The starting design was a 71-residue helical minibinder, modelled against a DUF305 domain-containing protein from Pseudomonadota. All structures and binding outcomes here came from computation, and none was measured.

Target sequence: MNMGAMKMAAPAPAPGTDPAALAAERPFLDGNDAAMSTMMAGMAVAPTGDVDKDFVDMMVPHHQGAIDMAKLELRYGTNQKLKYLAQEIIVTQQQEIAAMRLAVGEKLPPSTPSPTGTAD

Starting binder sequence: MIKKLKKFIKKVNKEISGYPDPDLEEVVDEMDDPEMLVDFLAVVIKYSDPKSKLTKEAKKAAKEFKKELKQ

Co-folded model of the target and the binder:
């Protein structure tokens, strides 16, 4: 039997789409598919009965997925306005992840950060 | 210039988030375009505490890096 688990199939390209452009886009599409898969796996959380806790447990991986997609725009994109927005997404959504965790009583590492550049 | 840019971006972001953000550090470490790095420094400054001594230092450094790029 070949009835394995059904996954959301990627949409077919619109008719007339340039095949060479699609081939060049493949690394972005593959990375985007991986980011979406990781995000959806992380959002499949068991409910706790606490709406605020469950909101954070689902929204943190959702924000991480947005960060992962923004990384792909920085790596493969060419539009400078979109690249600037991708940099903003990375910074601001990480701040929102930290804020959500603190709001539900999860502790972040102490604010005594060690410099990561001591290797040079 | 690039090494100093990366250091400032990481330091300012760590102050914002309270920990070294591995996603940002990966992106910054892979980035070799100094113009994009200056943009990234501007982004972390925009979302940082403007009263922080580190933010004030980063603003001065960003102006100097921009002058170097225009030459």
């Amino acid at each position: 039997m070949n009835m394995g688990a059904m996954k959301m199939a990627a949409p077919a390209p619109a008719p007339g789409t340039d095949p060479a452009a699609l081939a060049a886009e493949r690394p972005f599409l593959d990375g985007n598919d991986a980011a979406m898969s990781t995000m959806m796996a992380g959002m499949a959380v068991a409910p706790t009965g606490d709406v605020d806790k469950d909101f954070v447990d689902m929204m943190v991986p959702h924000h991480q997925g947005a960060i992962d997609m923004a990384k792909l725009e920085l790596r493969y994109g060419t539009n400078q306005k979109l690249k600037y927005l991708a940099q903003e997404i990375i910074v601001t959504q990480q701040q929102e992840i930290a804020a959500m965790r603190l709001a539900v009583g999860e502790k972040l590492p102490p604010s005594t950060p060690s410099p990561t550049g001591t290797a040079d | 210039m690039i090494k100093k840019l990366k250091k400032f971006i990481k330091k300012v972001n760590k102050e914002i988030s309270g920990y070294p953000d591995p996603d940002l550090e990966e992106v910054v470490d892979e980035m070799d375009d100094p113009e994009m790095l200056v943009d990234f420094l501007a982004v972390v400054i925009k979302y940082s505490d403007p009263k922080s001594k580190l933010t004030k230092e980063a603003k001065k450094a960003a102006k100097e890096f921009k002058k170097e790029l225009k030459q």

The binder lay across a mostly helical face of the target. From its second helix, Asp23 and Glu26 formed salt bridges with target Lys71, and Glu30 with Arg75. Its third helix laid Met36, Asp39, Phe40, Val43, Lys46 and Tyr47 along the target's Lys83 to Gln95 stretch. Binder Ile16, Tyr19 and Asp21, in the first helix and following loop, met target Gln94, Gln95 and Pro109.

## Mutant 1: E25Q

E25Q was predicted to be damaging. Neither glutamate nor glutamine at this second-helix position made steady contact with the target. A hydrogen bond to target Gln94 passed from binder Tyr19 to Asp21, but the contacts offered no clear explanation.

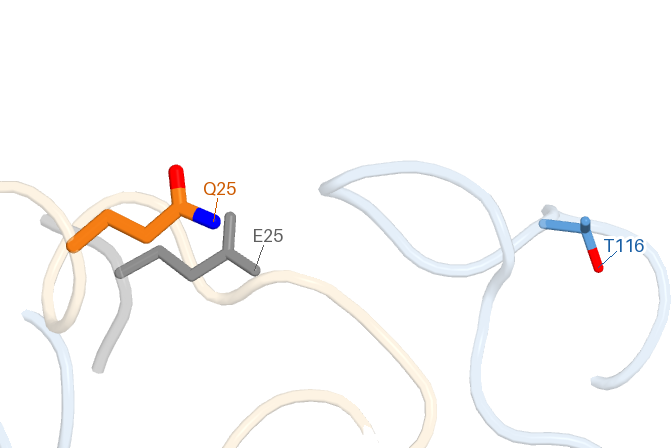
E25Q with target Thr116, showing the old side chain in gray, the new in orange and the target in blue. In every panel, a dashed line is a polar contact in that particular model; the text follows the consensus of the predictions, so the two can differ.

## Mutant 2: P22E

The P22E mutant scored below the working design, still the starting sequence. Neither residue, at the beginning of the second helix, held a target contact. Target Gln94 again switched from binder Tyr19 to Asp21, and binder Tyr47 lost its hydrogen bond to target Glu88, suggesting an indirect effect.

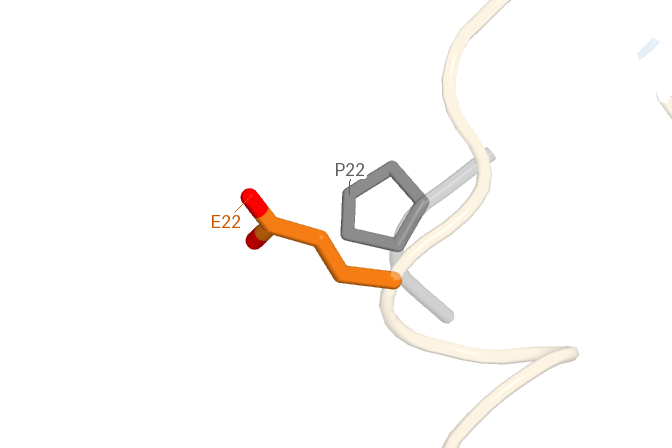
P22E, with no target residue near enough to draw.

## Mutant 3: D39T

For D39T, the predicted effect was negative. Both side chains rested against target Tyr84, so the contacts left the drop unexplained. Threonine's branched side chain generally suits helices poorly, which may have mattered in the third helix.

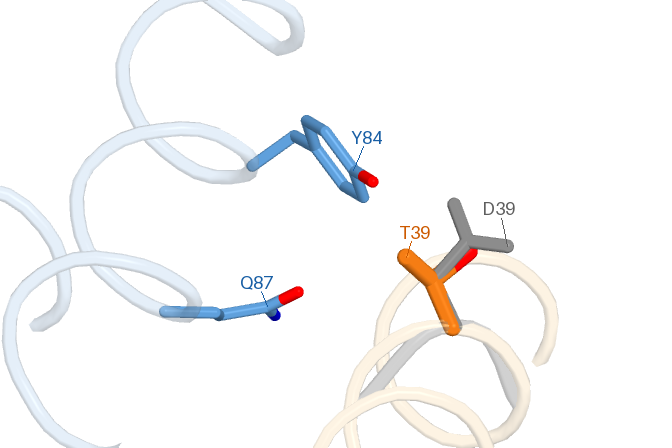
D39T with target Tyr84 and Gln87, the old binder overlaid on the new pose.

## Mutant 4: V43F

V43F was predicted to be severely damaging. Binder Val43 had nestled among target Tyr84, Gln87, Glu88 and Val91, and the mutant could not be placed reliably. A phenyl ring was probably too large for that space.

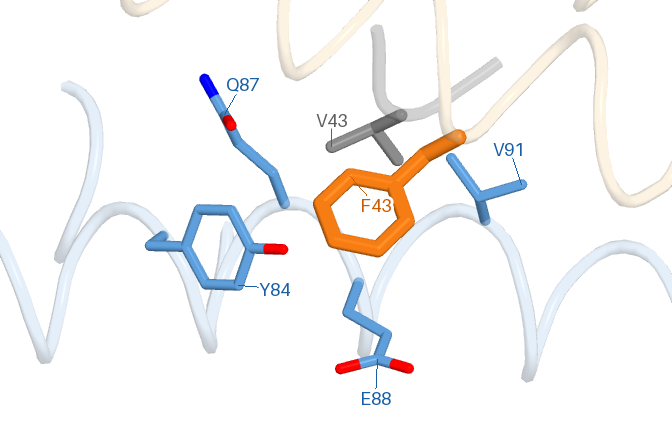
V43F with target Tyr84, Gln87, Glu88 and Val91.

## Mutant 5: K3Y

K3Y scored below the working design. Binder Lys3, early in the first helix, had no lasting target contact, yet the mutant's placement became uncertain. No lost interaction at that position accounted for this.

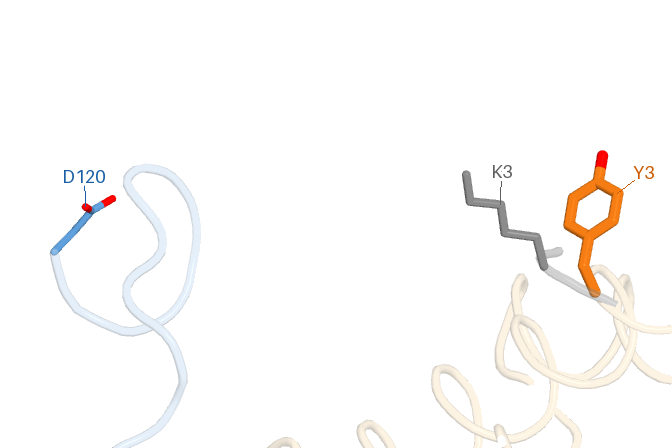
K3Y with target Asp120.

## Mutant 6: K14R, E26F, Y47A

Together, K14R, E26F and Y47A had a strongly negative predicted effect, leaving no dependable pose. Binder Lys14 had been off the interface, but Glu26 had paired with target Lys71, and Tyr47 had hydrogen-bonded to Glu88 while covering Val91 and Thr92. Losing the charge or the ring could each have hurt, and their effects could not be separated.

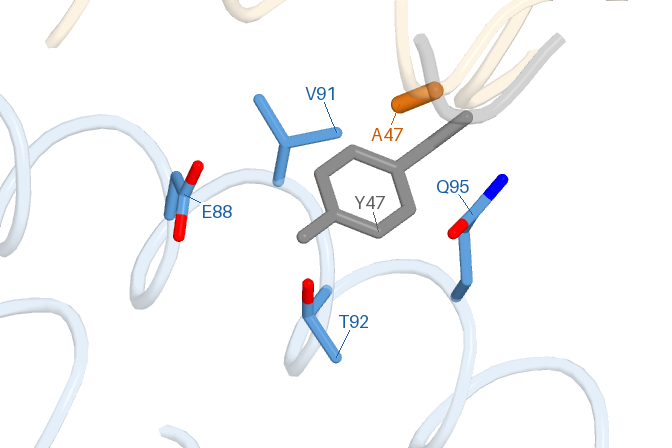
Y47A with target Glu88, Val91, Thr92 and Gln95.

## Mutant 7: Y19N

The loop change Y19N was predicted to be damaging. Binder Tyr19 had hydrogen-bonded to target Gln94 and leaned on Pro109, whereas the mutant's pose was uncertain. Asparagine probably lacked the reach and flat surface that let tyrosine lie against a proline.

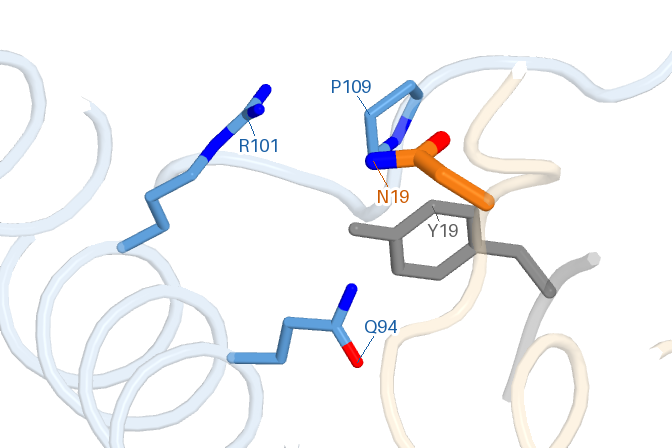
Y19N with target Gln94, Arg101 and Pro109.

## Mutant 8: D39N

D39N was predicted to be advantageous and became the working design. Asn39 kept the contact with target Tyr84 and added a hydrogen bond to Gln87. An amide can donate hydrogen bonds, which a charged carboxylate cannot, and this may explain the gain.

The pose also shifted. Binder Asn13 and Ser17 reached target Gln94, and Asp21 paired with Lys71, while the hydrogen bonds from Tyr19 to Gln94 and Asp23 to Gln64 disappeared.

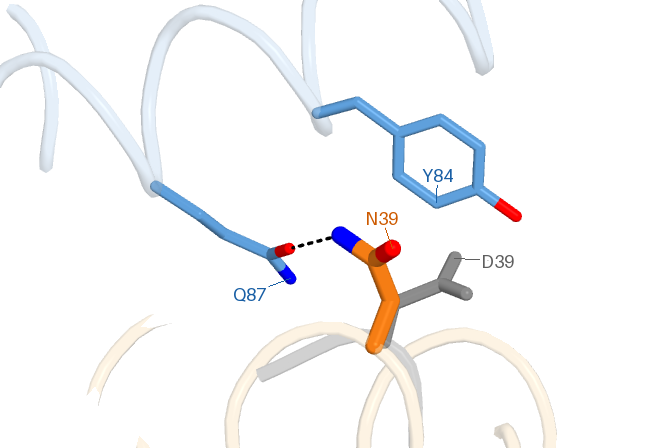
D39N with target Tyr84 and Gln87.

## Mutant 9: F40V

F40V scored far below the new working design. Binder Phe40 had lain against target Leu74 and Gln87, and with valine no trustworthy pose emerged. The short, branched side chain may have left a gap or unsettled the third helix.

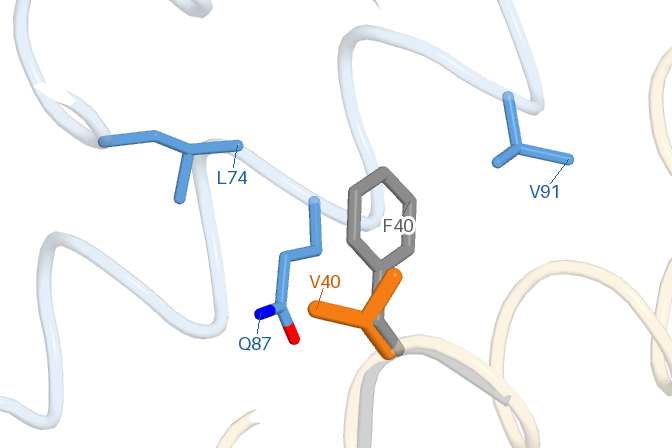
F40V with target Leu74, Gln87 and Val91, the mutant overlaid on the earlier pose.

## Mutant 10: L24N

The predicted effect of L24N was negative. Binder Leu24, in the second helix, had pressed against target Lys71 and Ile90. Asparagine traded these contacts for a hydrogen bond to Gln94, while binder Asn13 and Ser17 lost that residue and Asp21 lost its salt bridge. The new bond apparently could not repay those losses.

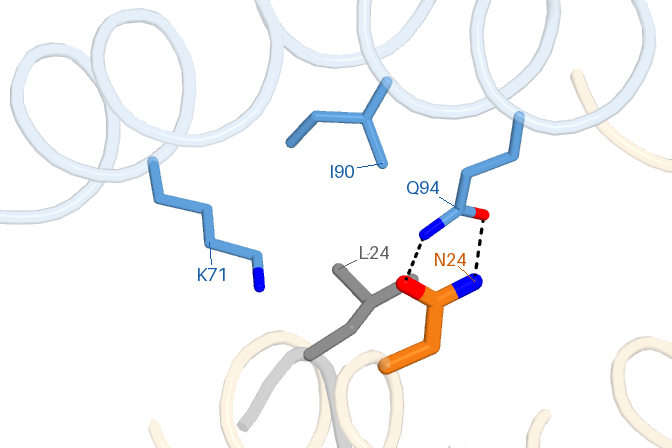
L24N with target Lys71, Ile90 and Gln94.

## Mutant 11: N39L

N39L scored below the working design. Leucine still touched target Tyr84 but could not hydrogen-bond to Gln87. New bonds from binder Asp21 to target Gln94 and Asp33 to Gln80 did not compensate, suggesting that the polar end of Asn39 mattered.

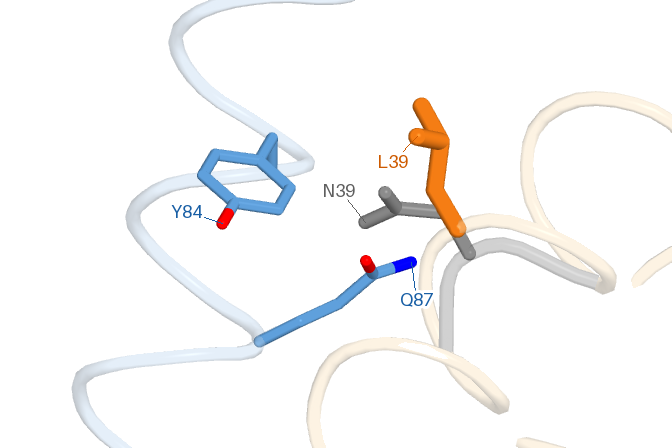
N39L with target Tyr84 and Gln87.

## Mutant 12: G18I

G18I was predicted to be very damaging. Binder Gly18 had only grazed target Pro109. Isoleucine reached Ala98 and Leu108, but binder Asn13 and Ser17 came away from target Gln94. Glycine permits backbone angles that isoleucine resists, so the added contacts may have come at the cost of a strained loop.

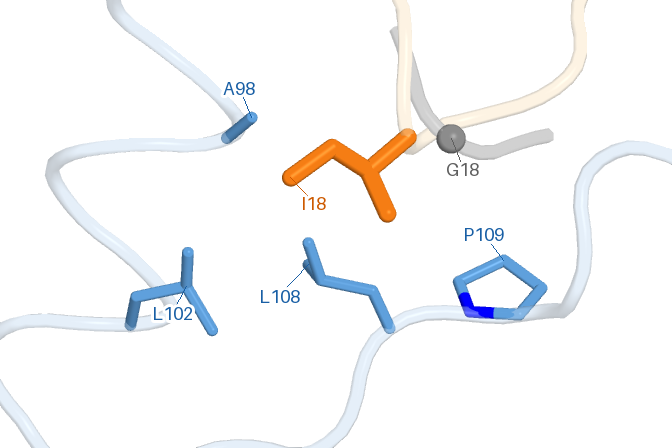
G18I with target Ala98, Leu102, Leu108 and Pro109.

## Mutant 13: E35K, N39D, K46R

Combining E35K, N39D and K46R gave a mutant that scored far below the working design and had no reliable pose. In the third helix, Glu35 had brushed target Gln80 and Tyr84, Asn39 had bonded to Gln87, and Lys46 had paired with Glu88. Reversing the earlier gain at position 39 probably contributed, but no single change could be assigned the whole loss.

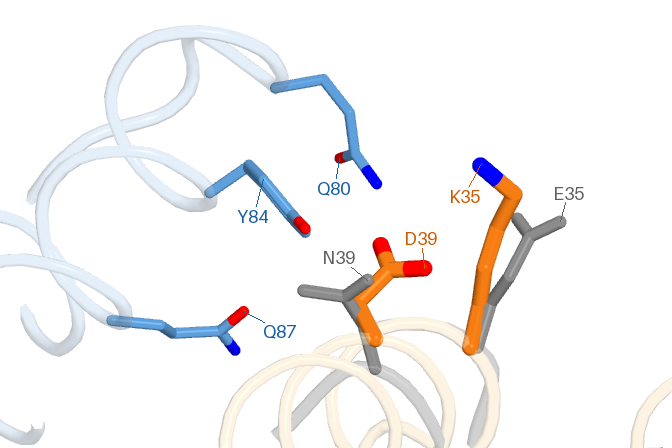
N39D and E35K with target Gln80, Tyr84 and Gln87.

## Mutant 14: L24Y

L24Y had a large negative predicted effect. Tyrosine kept leucine's contact with target Ile90 but lost the one with Lys71. Since both a small amide and a large ring fared worse here, the site seemed to suit a medium-sized aliphatic side chain.

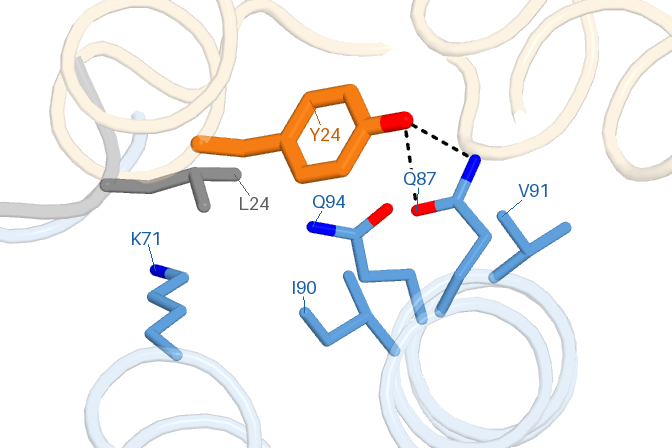
L24Y with target Lys71, Gln87, Ile90, Val91 and Gln94.

## Mutant 15: N39Y

N39Y was predicted to be tolerated, scoring about level with the working design, which kept Asn39. Tyrosine stayed against target Tyr84 and hydrogen-bonded to Glu88 instead of Gln87. Binder Lys46 and Tyr47 lost their polar links to Glu88, so gains and losses may have cancelled.

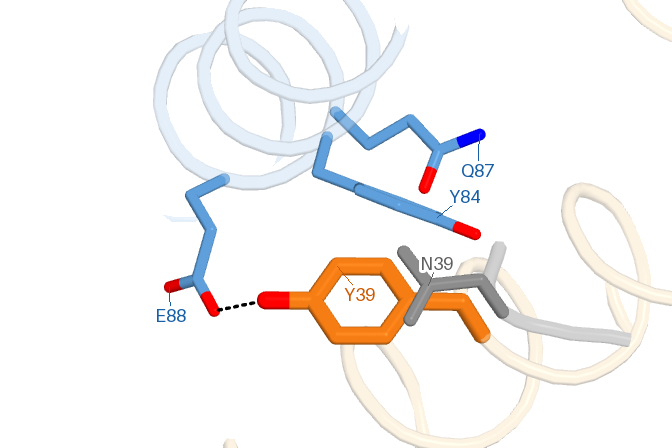
N39Y with target Tyr84, Gln87 and Glu88.

## Mutant 16: M36S

The M36S mutant scored far below the working design. Binder Met36 had stretched over target Gln80, Lys83 and Tyr84, while serine retained only a backbone hydrogen bond to Gln87. The bonds from binder Asn39 to Gln87 and Asn13 to Gln94 also vanished. Methionine's long, flexible side chain probably helped seat the third helix.

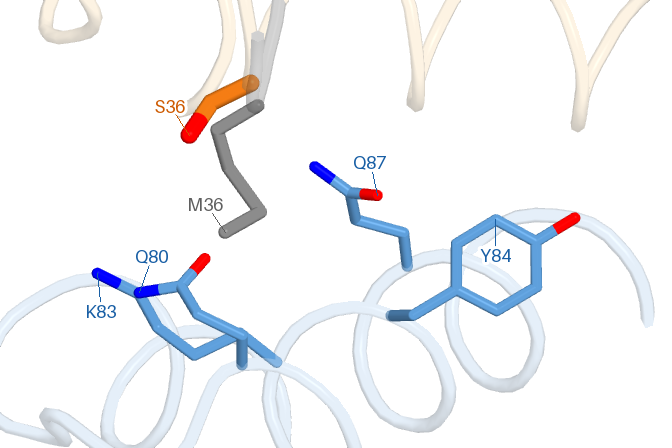
M36S with target Gln80, Lys83, Tyr84 and Gln87.

## Mutant 17: N13F

For N13F, the predicted effect was positive, and the change was carried forward. In the first helix, Asn13 had hydrogen-bonded to target Gln94, whereas phenylalanine lay against Ile90, Val91 and Gln94. Covering this largely nonpolar patch was apparently worth more than the bond, even though binder Leu24 lost touch with Ile90.

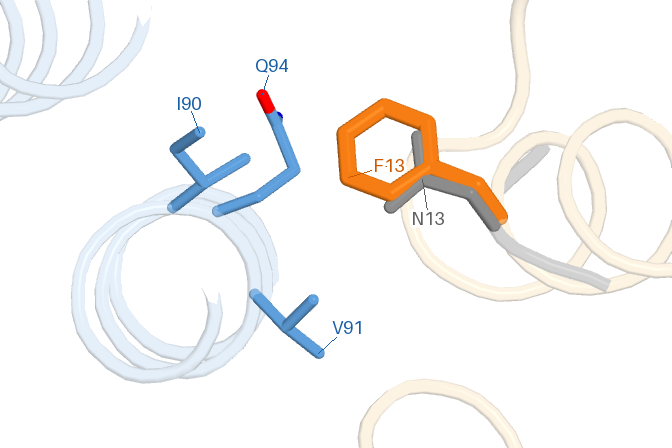
N13F with target Ile90, Val91 and Gln94.

## Mutant 18: S17L, P22E, F40L

S17L, P22E and F40L were jointly predicted to be advantageous, and all three entered the working design. Binder Ser17 had touched target Gln94, while Leu17 lay against Gln95. Leu40 preserved the contact with Gln87, and position 22 still made none. Binder Tyr19 gained target Leu108, and Asp21 moved from Lys71 to Gln94, while Phe13 lost Ile90 and Leu24 lost Lys71.

Better packing around the loop may have helped, but no one change could claim the credit. P22E alone had scored below the starting design, so it was either context-dependent or outweighed here.

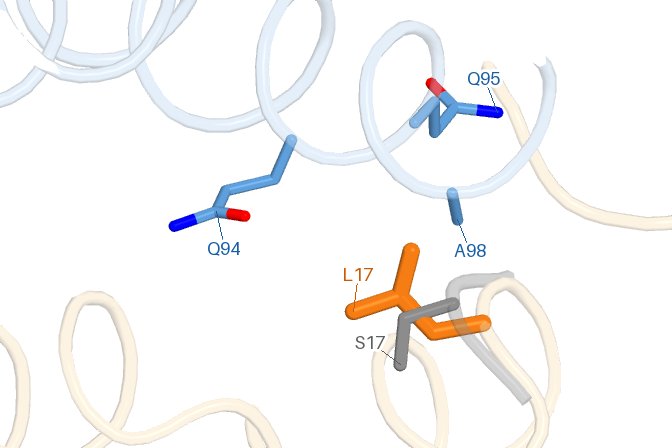
S17L with target Gln94, Gln95 and Ala98, the old binder overlaid on the new pose.

## Mutant 19: D21N, A42E, Y47R

The combination of D21N, A42E and Y47R was predicted to be tolerated, with about the same score, and was not kept. Binder Asn21 engaged target Gln94 as aspartate had, and position 42 stayed out of contact. Arg47 retained target Val91 and Thr92, probably through its long carbon chain, but lost Glu88 and Gln95. Binder Val44 newly touched Val91, perhaps offsetting this.

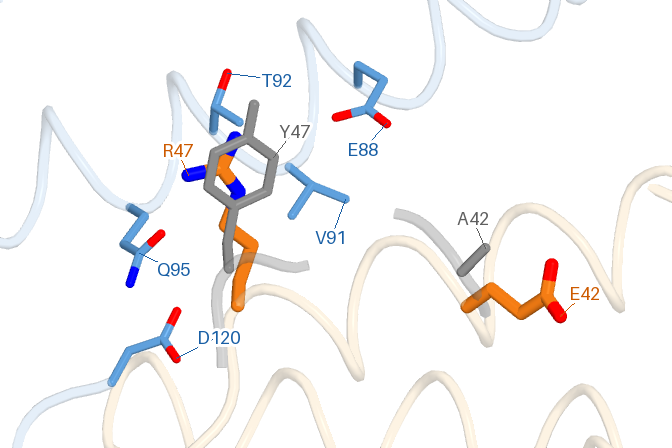
Y47R and A42E with target Glu88, Val91, Thr92, Gln95 and Asp120.

## The best design

Mutant 18 was best overall, carrying N13F, S17L, P22E, D39N and F40L. It scored far above the starting design, and its interface was predicted with confidence.

Final binder sequence: MIKKLKKFIKKVFKEILGYPDEDLEEVVDEMDDPEMLVNLLAVVIKYSDPKSKLTKEAKKAAKEFKKELKQ

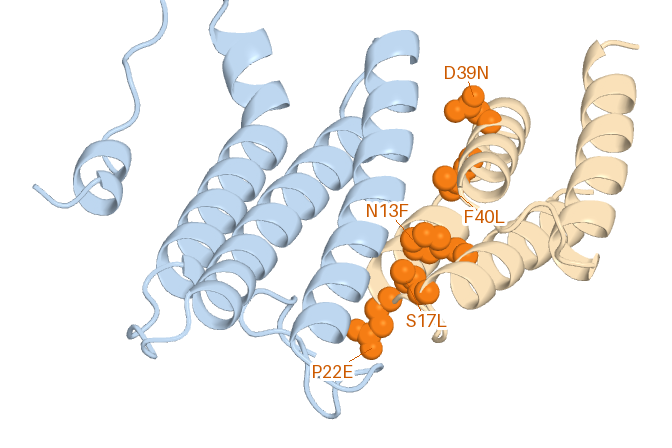
The final complex, with the target in pale blue, the binder in pale orange and side chains that differ from the start as orange spheres.

The predictions favored a binder that covered the target's Lys83 to Gln95 stretch with well-fitted side chains: long and flexible at binder position 36, compact at 43, and aromatic at 13, over target Val91. Position 39 did best with a neutral residue that hydrogen-bonded to target Gln87 or Glu88. Leucine suited position 24 and, within a combination, 17 and 40. Tyr19 and Gly18 suited the loop, while Tyr47 or, within a combination, arginine covered target Val91 and Thr92.

Complementary charges flanked this packing in the final model, with binder Asp23, Glu26 and Glu30 facing target Lys71 and Arg75, and Lys46 facing Glu88, though none was tested alone. The predictions argued most strongly against large rings at 24 or 43, serine at 36, valine at 40 and isoleucine at 18. They also cautioned against assuming that positions away from the interface, such as 3 and 25, were free to change.